User: The target is the aspartate carbamoyltransferase regulatory chain from a Candidatus Aenigmatarchaeota archaeon.

Target sequence: MNKENENLLVRKIEDGTVIDHIERGKGMKIYKLLNLKEETCILLTNVESKKLGRKDILKIANKELLQKDIDKIALIAPNATINIIKDWKVVEKRKATLPNILVNIVSCPNRNCVTRMEKDVSTKFIVEKREPVKLRCFYCERVFEKEDFEELFT

Starting binder: GKEFLSKEAYRELMKEFDKMADDYLAAPGDEELKKELEEALRYILENYPGFPMDQIRYFRSTARILGNEELIELADKAAEEQEEIERQ

Predicted starting complex, target first:
């Protein structure tokens, strides 16, 4: 095994975003949620973490995340750390924190919701509870947990 | 009684309301936007029957975000009236 393989966890990117402290097993869901198939990414799975015991890490080259992207991440991995990299350096760190209201972030899991049936109706959810995560749809008023939204990605 | 609008007028009204709601949600500390949204919601709930249940739920959800108990009560009454109509 060469040094590059031994140091896989520290492989740097010049510009982009590193999403750290993702609960183990959630990294691929975030990759799909953000629709990153056209991006150069590194996904590290099941690595040791002092905070979590085990974690996933997702590194995305040459992409700055929008607040909408961070809101999506917060739904799946509410304690993840978003590191913004410029010129090989971390220039900003942010925690993925759910806003009070999610607007046009994810589809409603209720297949009979008007937002699933009509074009141009944007989804809106109120965050009723953060642990465990519970979201109420503005239109159908059903309450969903994060697992309901994770099923939409698979 | 209350005034019924055409389907097109209801659609246009909902577009205008949704824009006001989006503006408020983007700036929730703005008291002017809050007041404007509250006034619009009150006017809608007091004057225009015949919204489908999903639209009434949207109004109720908006009233809850505003924290306005009077508007929540108006939306609850609208929902009860519409549930009765749909049951028949």
């Amino acid at each position: 095994m060469n040094k590059e393989n031994e140091n896989l966890l520290v492989r740097k990117i010049e510009d982009g975003t590193v999403i750290d402290h993702i609960e183990r097993g959630k990294g691929m869901k975030i990759y799909k949620l953000l629709n990153l198939k056209e991006e150069t990414c590194i996904l590290l799975t099941n690595v040791e973490s002092k905070k979590l015991g085990r974690k996933d890490i997702l590194k995305i080259a040459n992409k700055e995340l929008l607040q909408k992207d961070i809101d999506k991440i917060a739904l799946i991995a509410p304690n993840a750390t978003i590191n913004i990299i410029k010129d090989w350096k971390v220039v900003e760190k942010r925690k993925a924190t759910l806003p009070n209201i999610l607007v046009n972030i994810v589809s409603c899991p209720n297949r009979n919701c008007v937002t699933r049936m009509e074009k141009d109706v944007s989804t809106k959810f109120i965050v009723e509870k953060r642990e465990p995560v519970k979201l109420r749809c503005f239109y159908c008023e059903r309450v969903f947990e994060k697992e309901d939204f994770e099923e939409l990605f698979t | 009684g209350k005034e019924f609008l055409s389907k097109e007028a209801y659609r246009e009204l909902m577009k205008e309301f949704d824009k006001m709601a989006d503006d408020y949600l983007a700036a929730p500390g703005d008291e002017e936007l809050k007041k404007e949204l509250e006034e619009a919601l009150r006017y809608i709930l007091e004057n225009y029957p015949g919204f489908p249940m999903d639209q009434i739920r949207y109004f109720r959800s908006t009233a809850r975000i505003l924290g306005n108990e009077e508007l929540i009560e108006l939306a609850d009454k609208a929902a009860e009236e519409q549930e009765e109509i749909e049951r028949q």

Model: Every structure and every change in binding discussed here is a computed prediction, not a measurement.

User: In which direction does T62F push the binder's predicted binding?

Model: Downward. T62, in the binder's third helix, only grazes the target's F138. The phenylalanine finds no lasting contact and the binder docks differently, which suggests the ring doesn't fit the original arrangement.

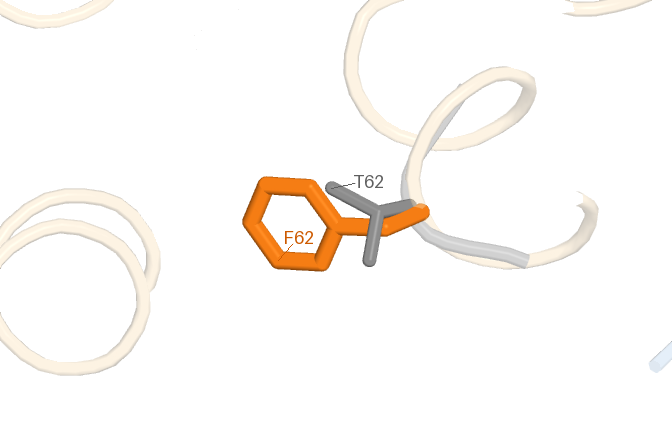
T62F is shown with the old binder laid onto the new pose, the old side chain gray and the new one orange, and no target residue (blue in other close-ups) near enough to draw. The close-ups each come from a single predicted structure, whose polar contacts are dashed; the text follows the consensus of the predictions, so the two can differ.

User: Does S61G make the modelled association less stable?

Model: Yes, far less stable. In the third helix, S61 rests against the target's F138 and hydrogen-bonds to its backbone. With glycine, no reliable binding arrangement emerges. Losing the hydroxyl probably matters, and glycine may also loosen the helix.

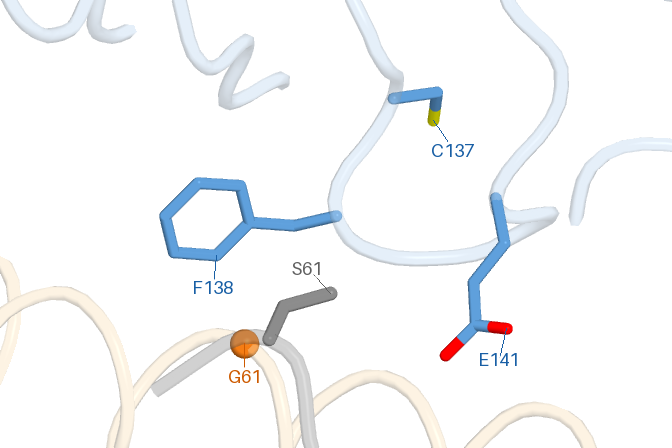
S61G is shown with target residues C137, F138 and E141.

User: Would D22E likely compromise the binder's hold?

Model: Yes, the predicted hold is much weaker. D22, in the first helix, forms a salt bridge with the target's K124. Glutamate keeps the charge, yet the binder's placement becomes uncertain, so the pairing seems to depend on aspartate's shorter reach.

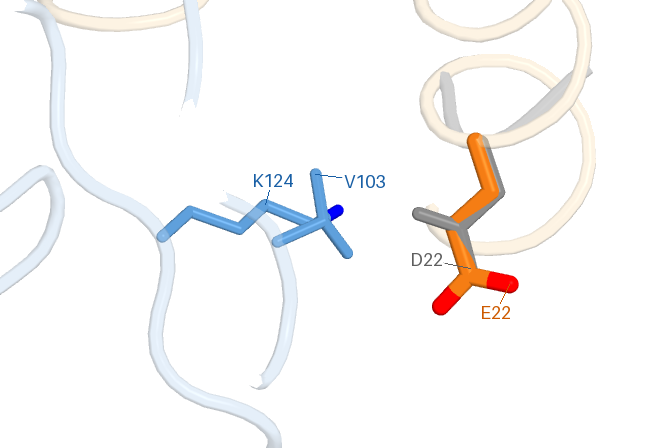
D22E is laid onto the earlier design's pose, with target residues V103 and K124.

User: Tell me if D18Y compromises binding.

Model: Yes, predicted binding is badly compromised. One helical turn from D22, the binder's D18 also pairs with the target's K124. Tyrosine trades that charge for a bulky ring, and this candidate has no convincing docked position.

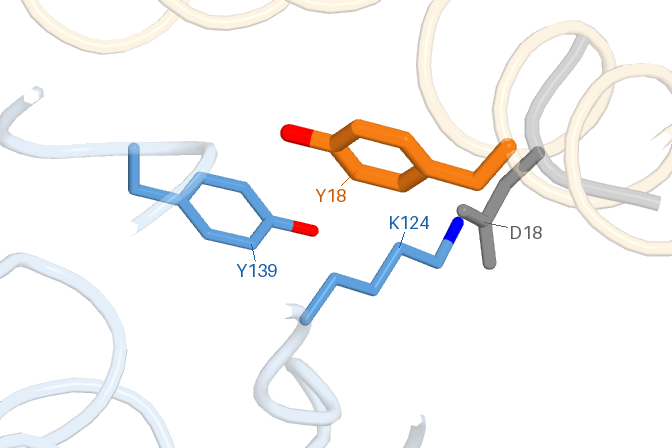
D18Y is shown with target residues K124 and Y139.

User: Does R64W improve affinity for the target?

Model: No, predicted affinity drops. R64, in the third helix, forms a salt bridge with the target's E141, though it also lies near the like-charged R136. Tryptophan leans on the target's I126 instead. The salt bridge is apparently worth more than the new packing and any relief from repulsion.

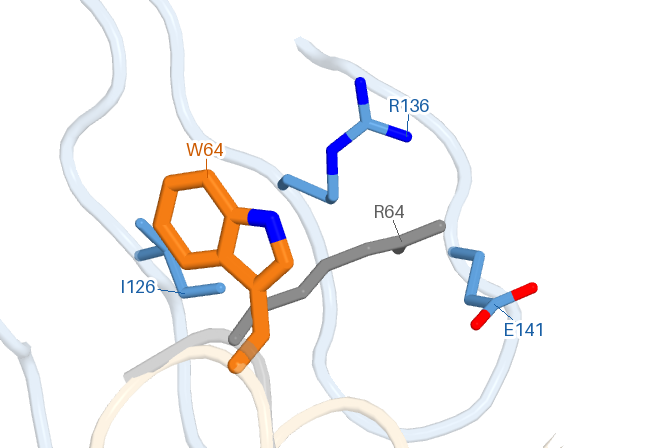
R64W is shown with target residues I126, R136 and E141.

User: Which way does D18E move binding?

Model: Downward, in the prediction. The longer acid gives up the salt bridge to the target's K124 and hydrogen-bonds to its Y139, while the binder's L25 also loses touch with K124. As at position 22, the same charge at a different length seems a poor replacement.

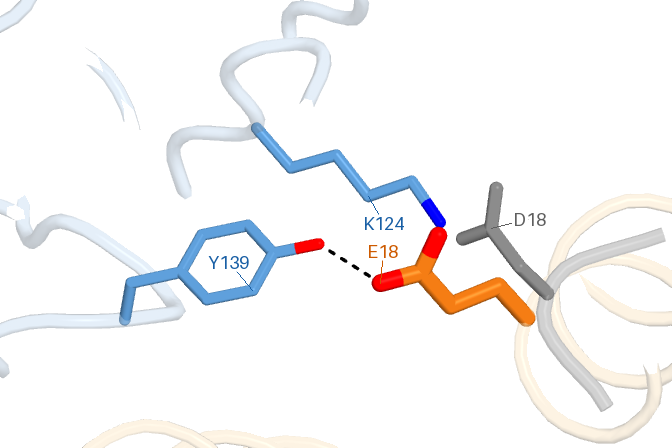
D18E is shown with target residues K124 and Y139.

User: Does Q55F make the association less stable?

Model: No, the modelled association becomes more stable. Q55, in the third helix, has no persistent contact, whereas phenylalanine nestles against the target's V114, E118 and Y139, plausibly covering surface that was left unused. The binder's D18 also gains packing on the target's V121 and hydrogen bonds to S122, although the binder's R57 leaves the target's C140. This candidate becomes the best design so far, and Q55F is carried forward.

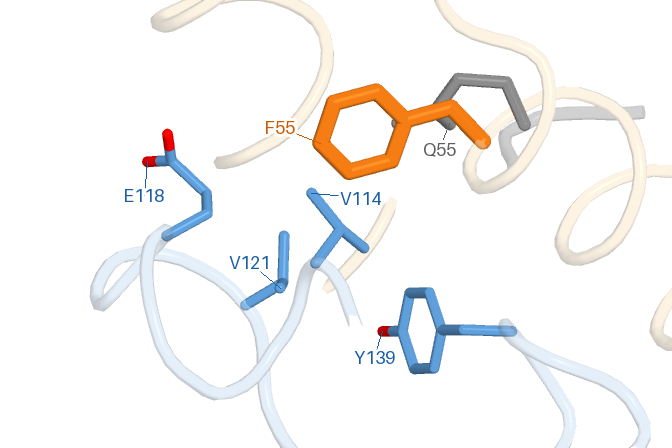
Q55F is shown with target residues V114, E118, V121 and Y139.

User: Would F55L likely compromise the hold?

Model: Yes, it probably weakens it severely. With leucine replacing the ring that lies against the target's V114, E118 and Y139, the binder has no dependable placement. Hydrophobicity alone seems insufficient, though the contacts don't explain so steep a fall when the starting design docks with glutamine here.

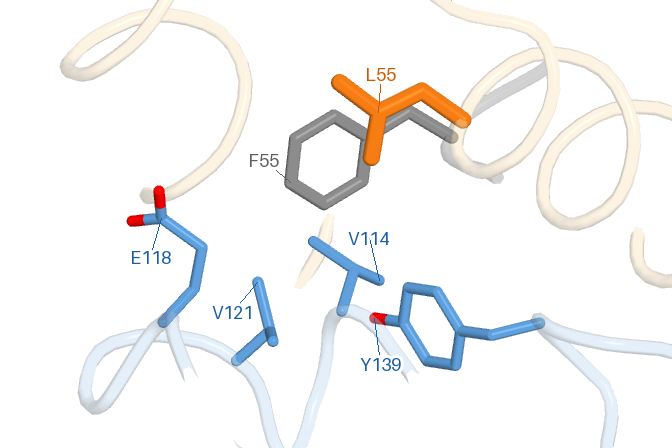
F55L is shown with target residues V114, E118, V121 and Y139.

User: Tell me whether S61E compromises binding.

Model: Yes, predicted binding suffers heavily, and the docking becomes doubtful. Glutamate replaces the small hydroxyl that bonds to the backbone of the target's F138, and would bring bulk and negative charge near its E141. Together with the glycine result, this points to a need for a small hydrogen-bonding side chain.

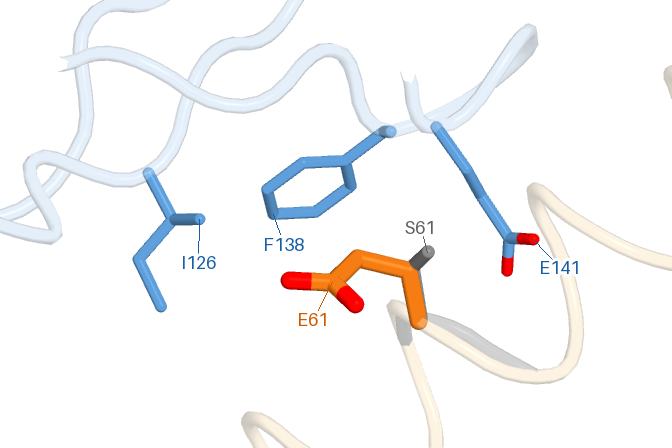
S61E is laid onto the earlier design's pose, with target residues I126, F138 and E141.

User: Does D54S improve affinity?

Model: No, computed affinity falls. In the best design so far, D54 of the third helix touches the target's V114 and hydrogen-bonds to its backbone. Serine keeps only the packing, and the binder's D18 loses the target's V121 and S122. The binder's M14 and R57 pick up the target's Y139 and C140 respectively, but that apparently cannot make up for the lost hydrogen bonds.

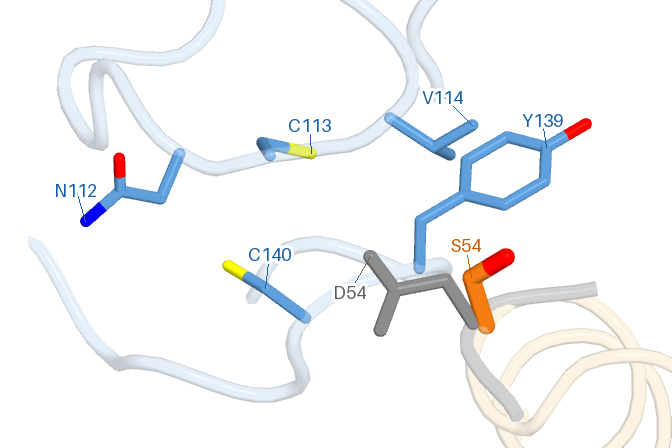
D54S is shown with target residues N112, C113, V114, Y139 and C140.

User: In which direction does R57Q push binding?

Model: Sharply downward, by prediction. R57, in the third helix, lies along the target's Y139 and E141 and forms a salt bridge with the latter. The shorter, neutral glutamine leaves no well-defined complex, suggesting that arginine's charge, its reach or both are needed.

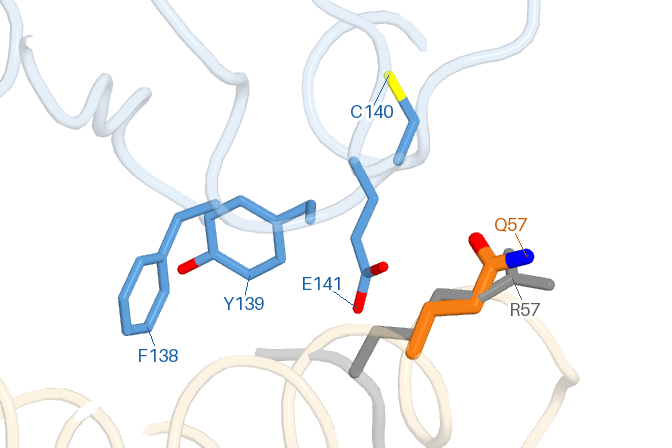
R57Q is shown with target residues F138, Y139, C140 and E141.

User: Does R64Y make the association less stable?

Model: Yes, it is predicted to be less stable. Tyrosine forfeits the salt bridge to the target's E141 and only brushes its I126, while the binder's F55 slips off the target's Y139. As with tryptophan, a ring seems a poor exchange for the positive charge.

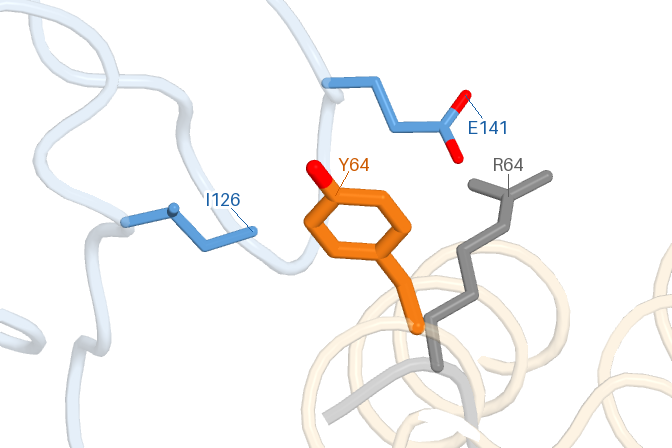
R64Y is shown with target residues I126 and E141.

User: Would I65K likely compromise the hold?

Model: Yes, the expected hold is far weaker. I65, in the third helix, sits on a hydrophobic patch formed by the target's I101, I126 and F138. With lysine the binder finds no clear resting place, probably because burying a charge among those side chains is costly.

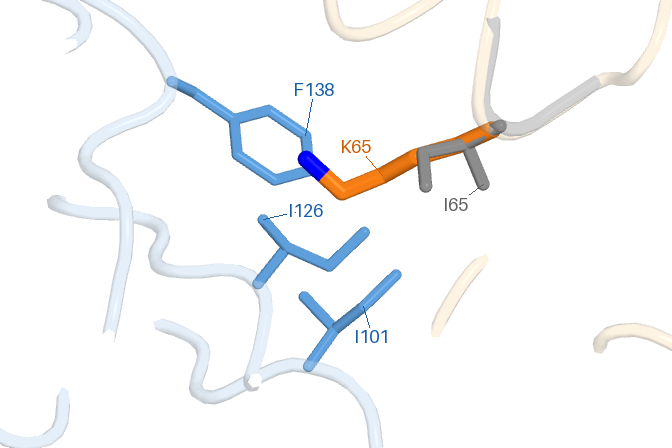
I65K is laid onto the earlier design's pose, with target residues I101, I126 and F138.

User: Tell me if R57F compromises binding.

Model: Yes, predicted binding is greatly compromised. Phenylalanine still presses on the target's Y139 and E141, but the salt bridge is gone, and the binder's D18 loses the target's V121 and S122. Neither this ring nor glutamine's polar group stands in for arginine, which points toward the charge.

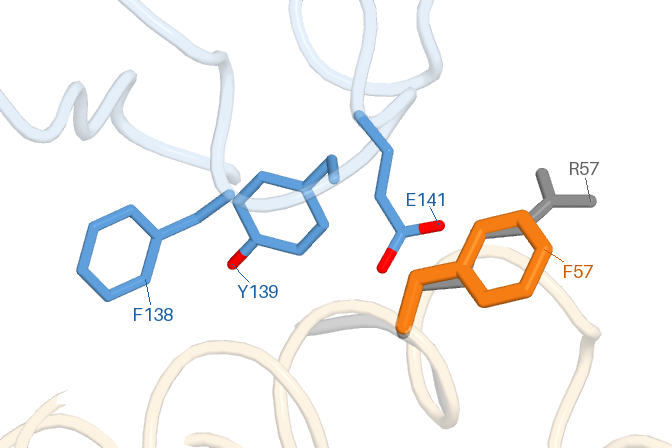
R57F is shown with target residues F138, Y139 and E141.

User: Does D54P improve affinity?

Model: No, predicted affinity drops steeply, with no trustworthy docked structure. Proline cannot reproduce aspartate's hydrogen bond to the backbone of the target's V114. It may also distort the binder's third helix, which would explain why it fares worse than serine.

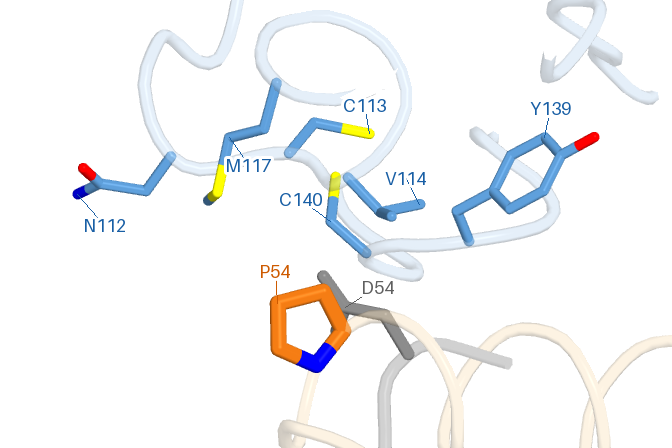
D54P is shown with target residues N112, C113, V114, M117, Y139 and C140.

User: Which way does D18E push binding now that F55 is present?

Model: Downward again, in the prediction. Here the binder's D18 touches the target's V121, hydrogen-bonds to the side chain and backbone of S122, and pairs with K124. Glutamate exchanges all this for a hydrogen bond to the target's Y139. The binder's D22 and L25 also lose the target's S122 and V103 respectively. The site appears sized for aspartate in either background.

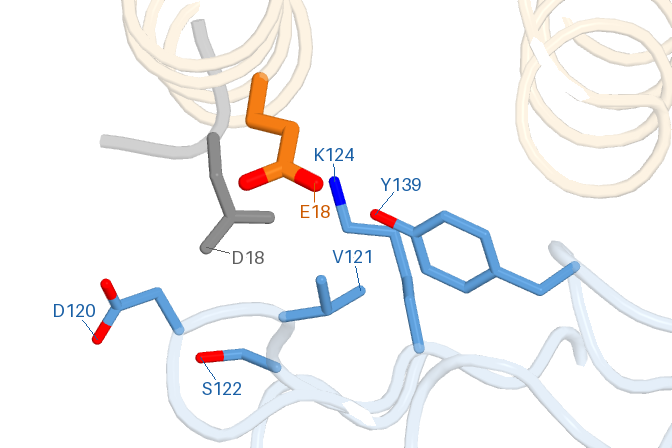
D18E is shown with target residues D120, V121, S122, K124 and Y139.

User: Does Y58H make the association less stable?

Model: No, computed stability rises. At this third-helix position, histidine keeps tyrosine's hydrogen bond to the target's K124 and its packing on K124, F138 and Y139. It also restores a backbone-to-backbone hydrogen bond with F138 that the starting design has.

Elsewhere, the binder's M14 meets the target's Y139, K15 forms a salt bridge with the target's D120, and R57 regains the target's C140. In exchange, the binder's D18 loses the side chain of the target's S122, and F55 leaves the target's Y139. The smaller ring may let both helices seat more snugly. Y58H joins Q55F in the best design so far.

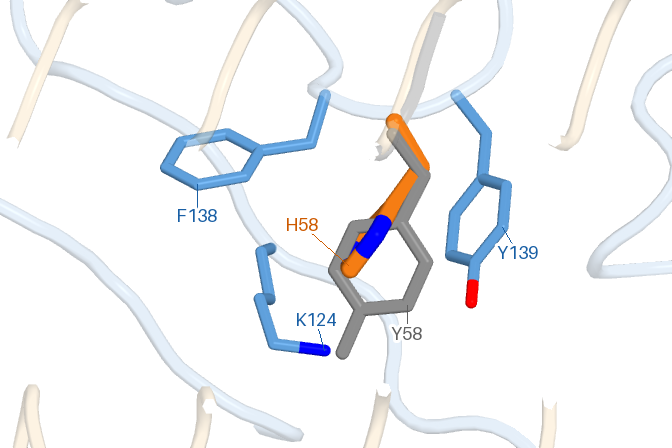
Y58H is shown with target residues K124, F138 and Y139.

User: Would R11E likely compromise the hold?

Model: Yes, it probably loosens it drastically. In the best design so far, R11 of the first helix forms a salt bridge with the target's E118. Glutamate would turn that attraction into repulsion, a likely reason the binder's position becomes uncertain.

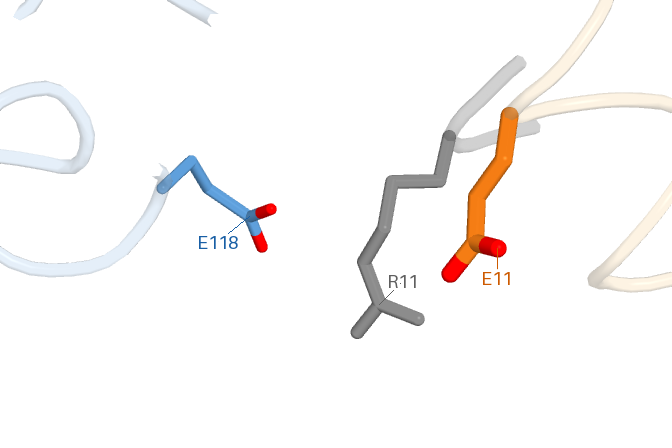
R11E is shown with target residue E118.

User: Which design comes out best overall?

Model: The one carrying Q55F and Y58H. Its predicted binding is far better than the starting design's, and its interface is modelled with confidence.

Its sequence is: GKEFLSKEAYRELMKEFDKMADDYLAAPGDEELKKELEEALRYILENYPGFPMDFIRHFRSTARILGNEELIELADKAAEEQEEIERQ

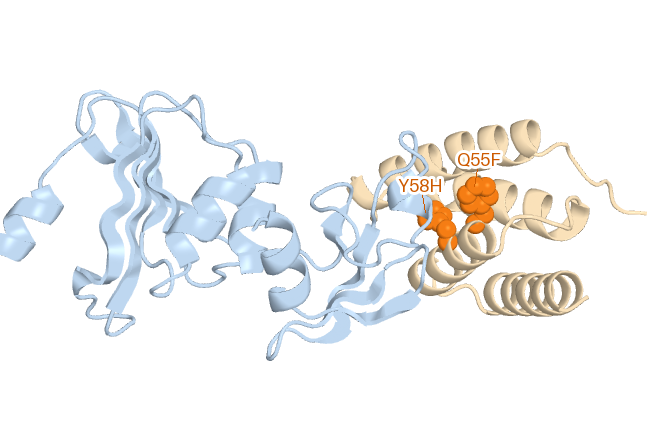
The whole final complex is shown with the target pale blue, the binder pale orange and the side chains that differ from the start as orange spheres.

User: What does this target want from a binder?

Model: On the binder's first helix, the predictions favor short acids, D18 and D22, around the target's S122 and K124, and a positive R11 facing its E118. The binder's M14, K15 and L25 add contacts, though no substitution tests them.

On the third helix, they favor D54 bonding to the backbone of the target's V114, with the aromatic F55 packed against that same valine. A compact polar ring, H58, suits the site among the target's K124, F138 and Y139. The binder's small S61 supplies a hydrogen bond to the backbone of the target's F138, and its hydrophobic I65 covers the target's I101, I126 and F138. Arginine is preferred at binder positions 57 and 64, beside the target's E141, although in the final model R57 only packs there, while R64 and the untested R60 make the salt bridges.

For the binder, the predictions argue against longer side chains at 18 and 22, neutral replacements at 57 and 64, an acid at 11, serine or proline at 54, leucine at 55, glycine or glutamate at 61, a bulky ring at 62 and lysine on the hydrophobic patch at 65.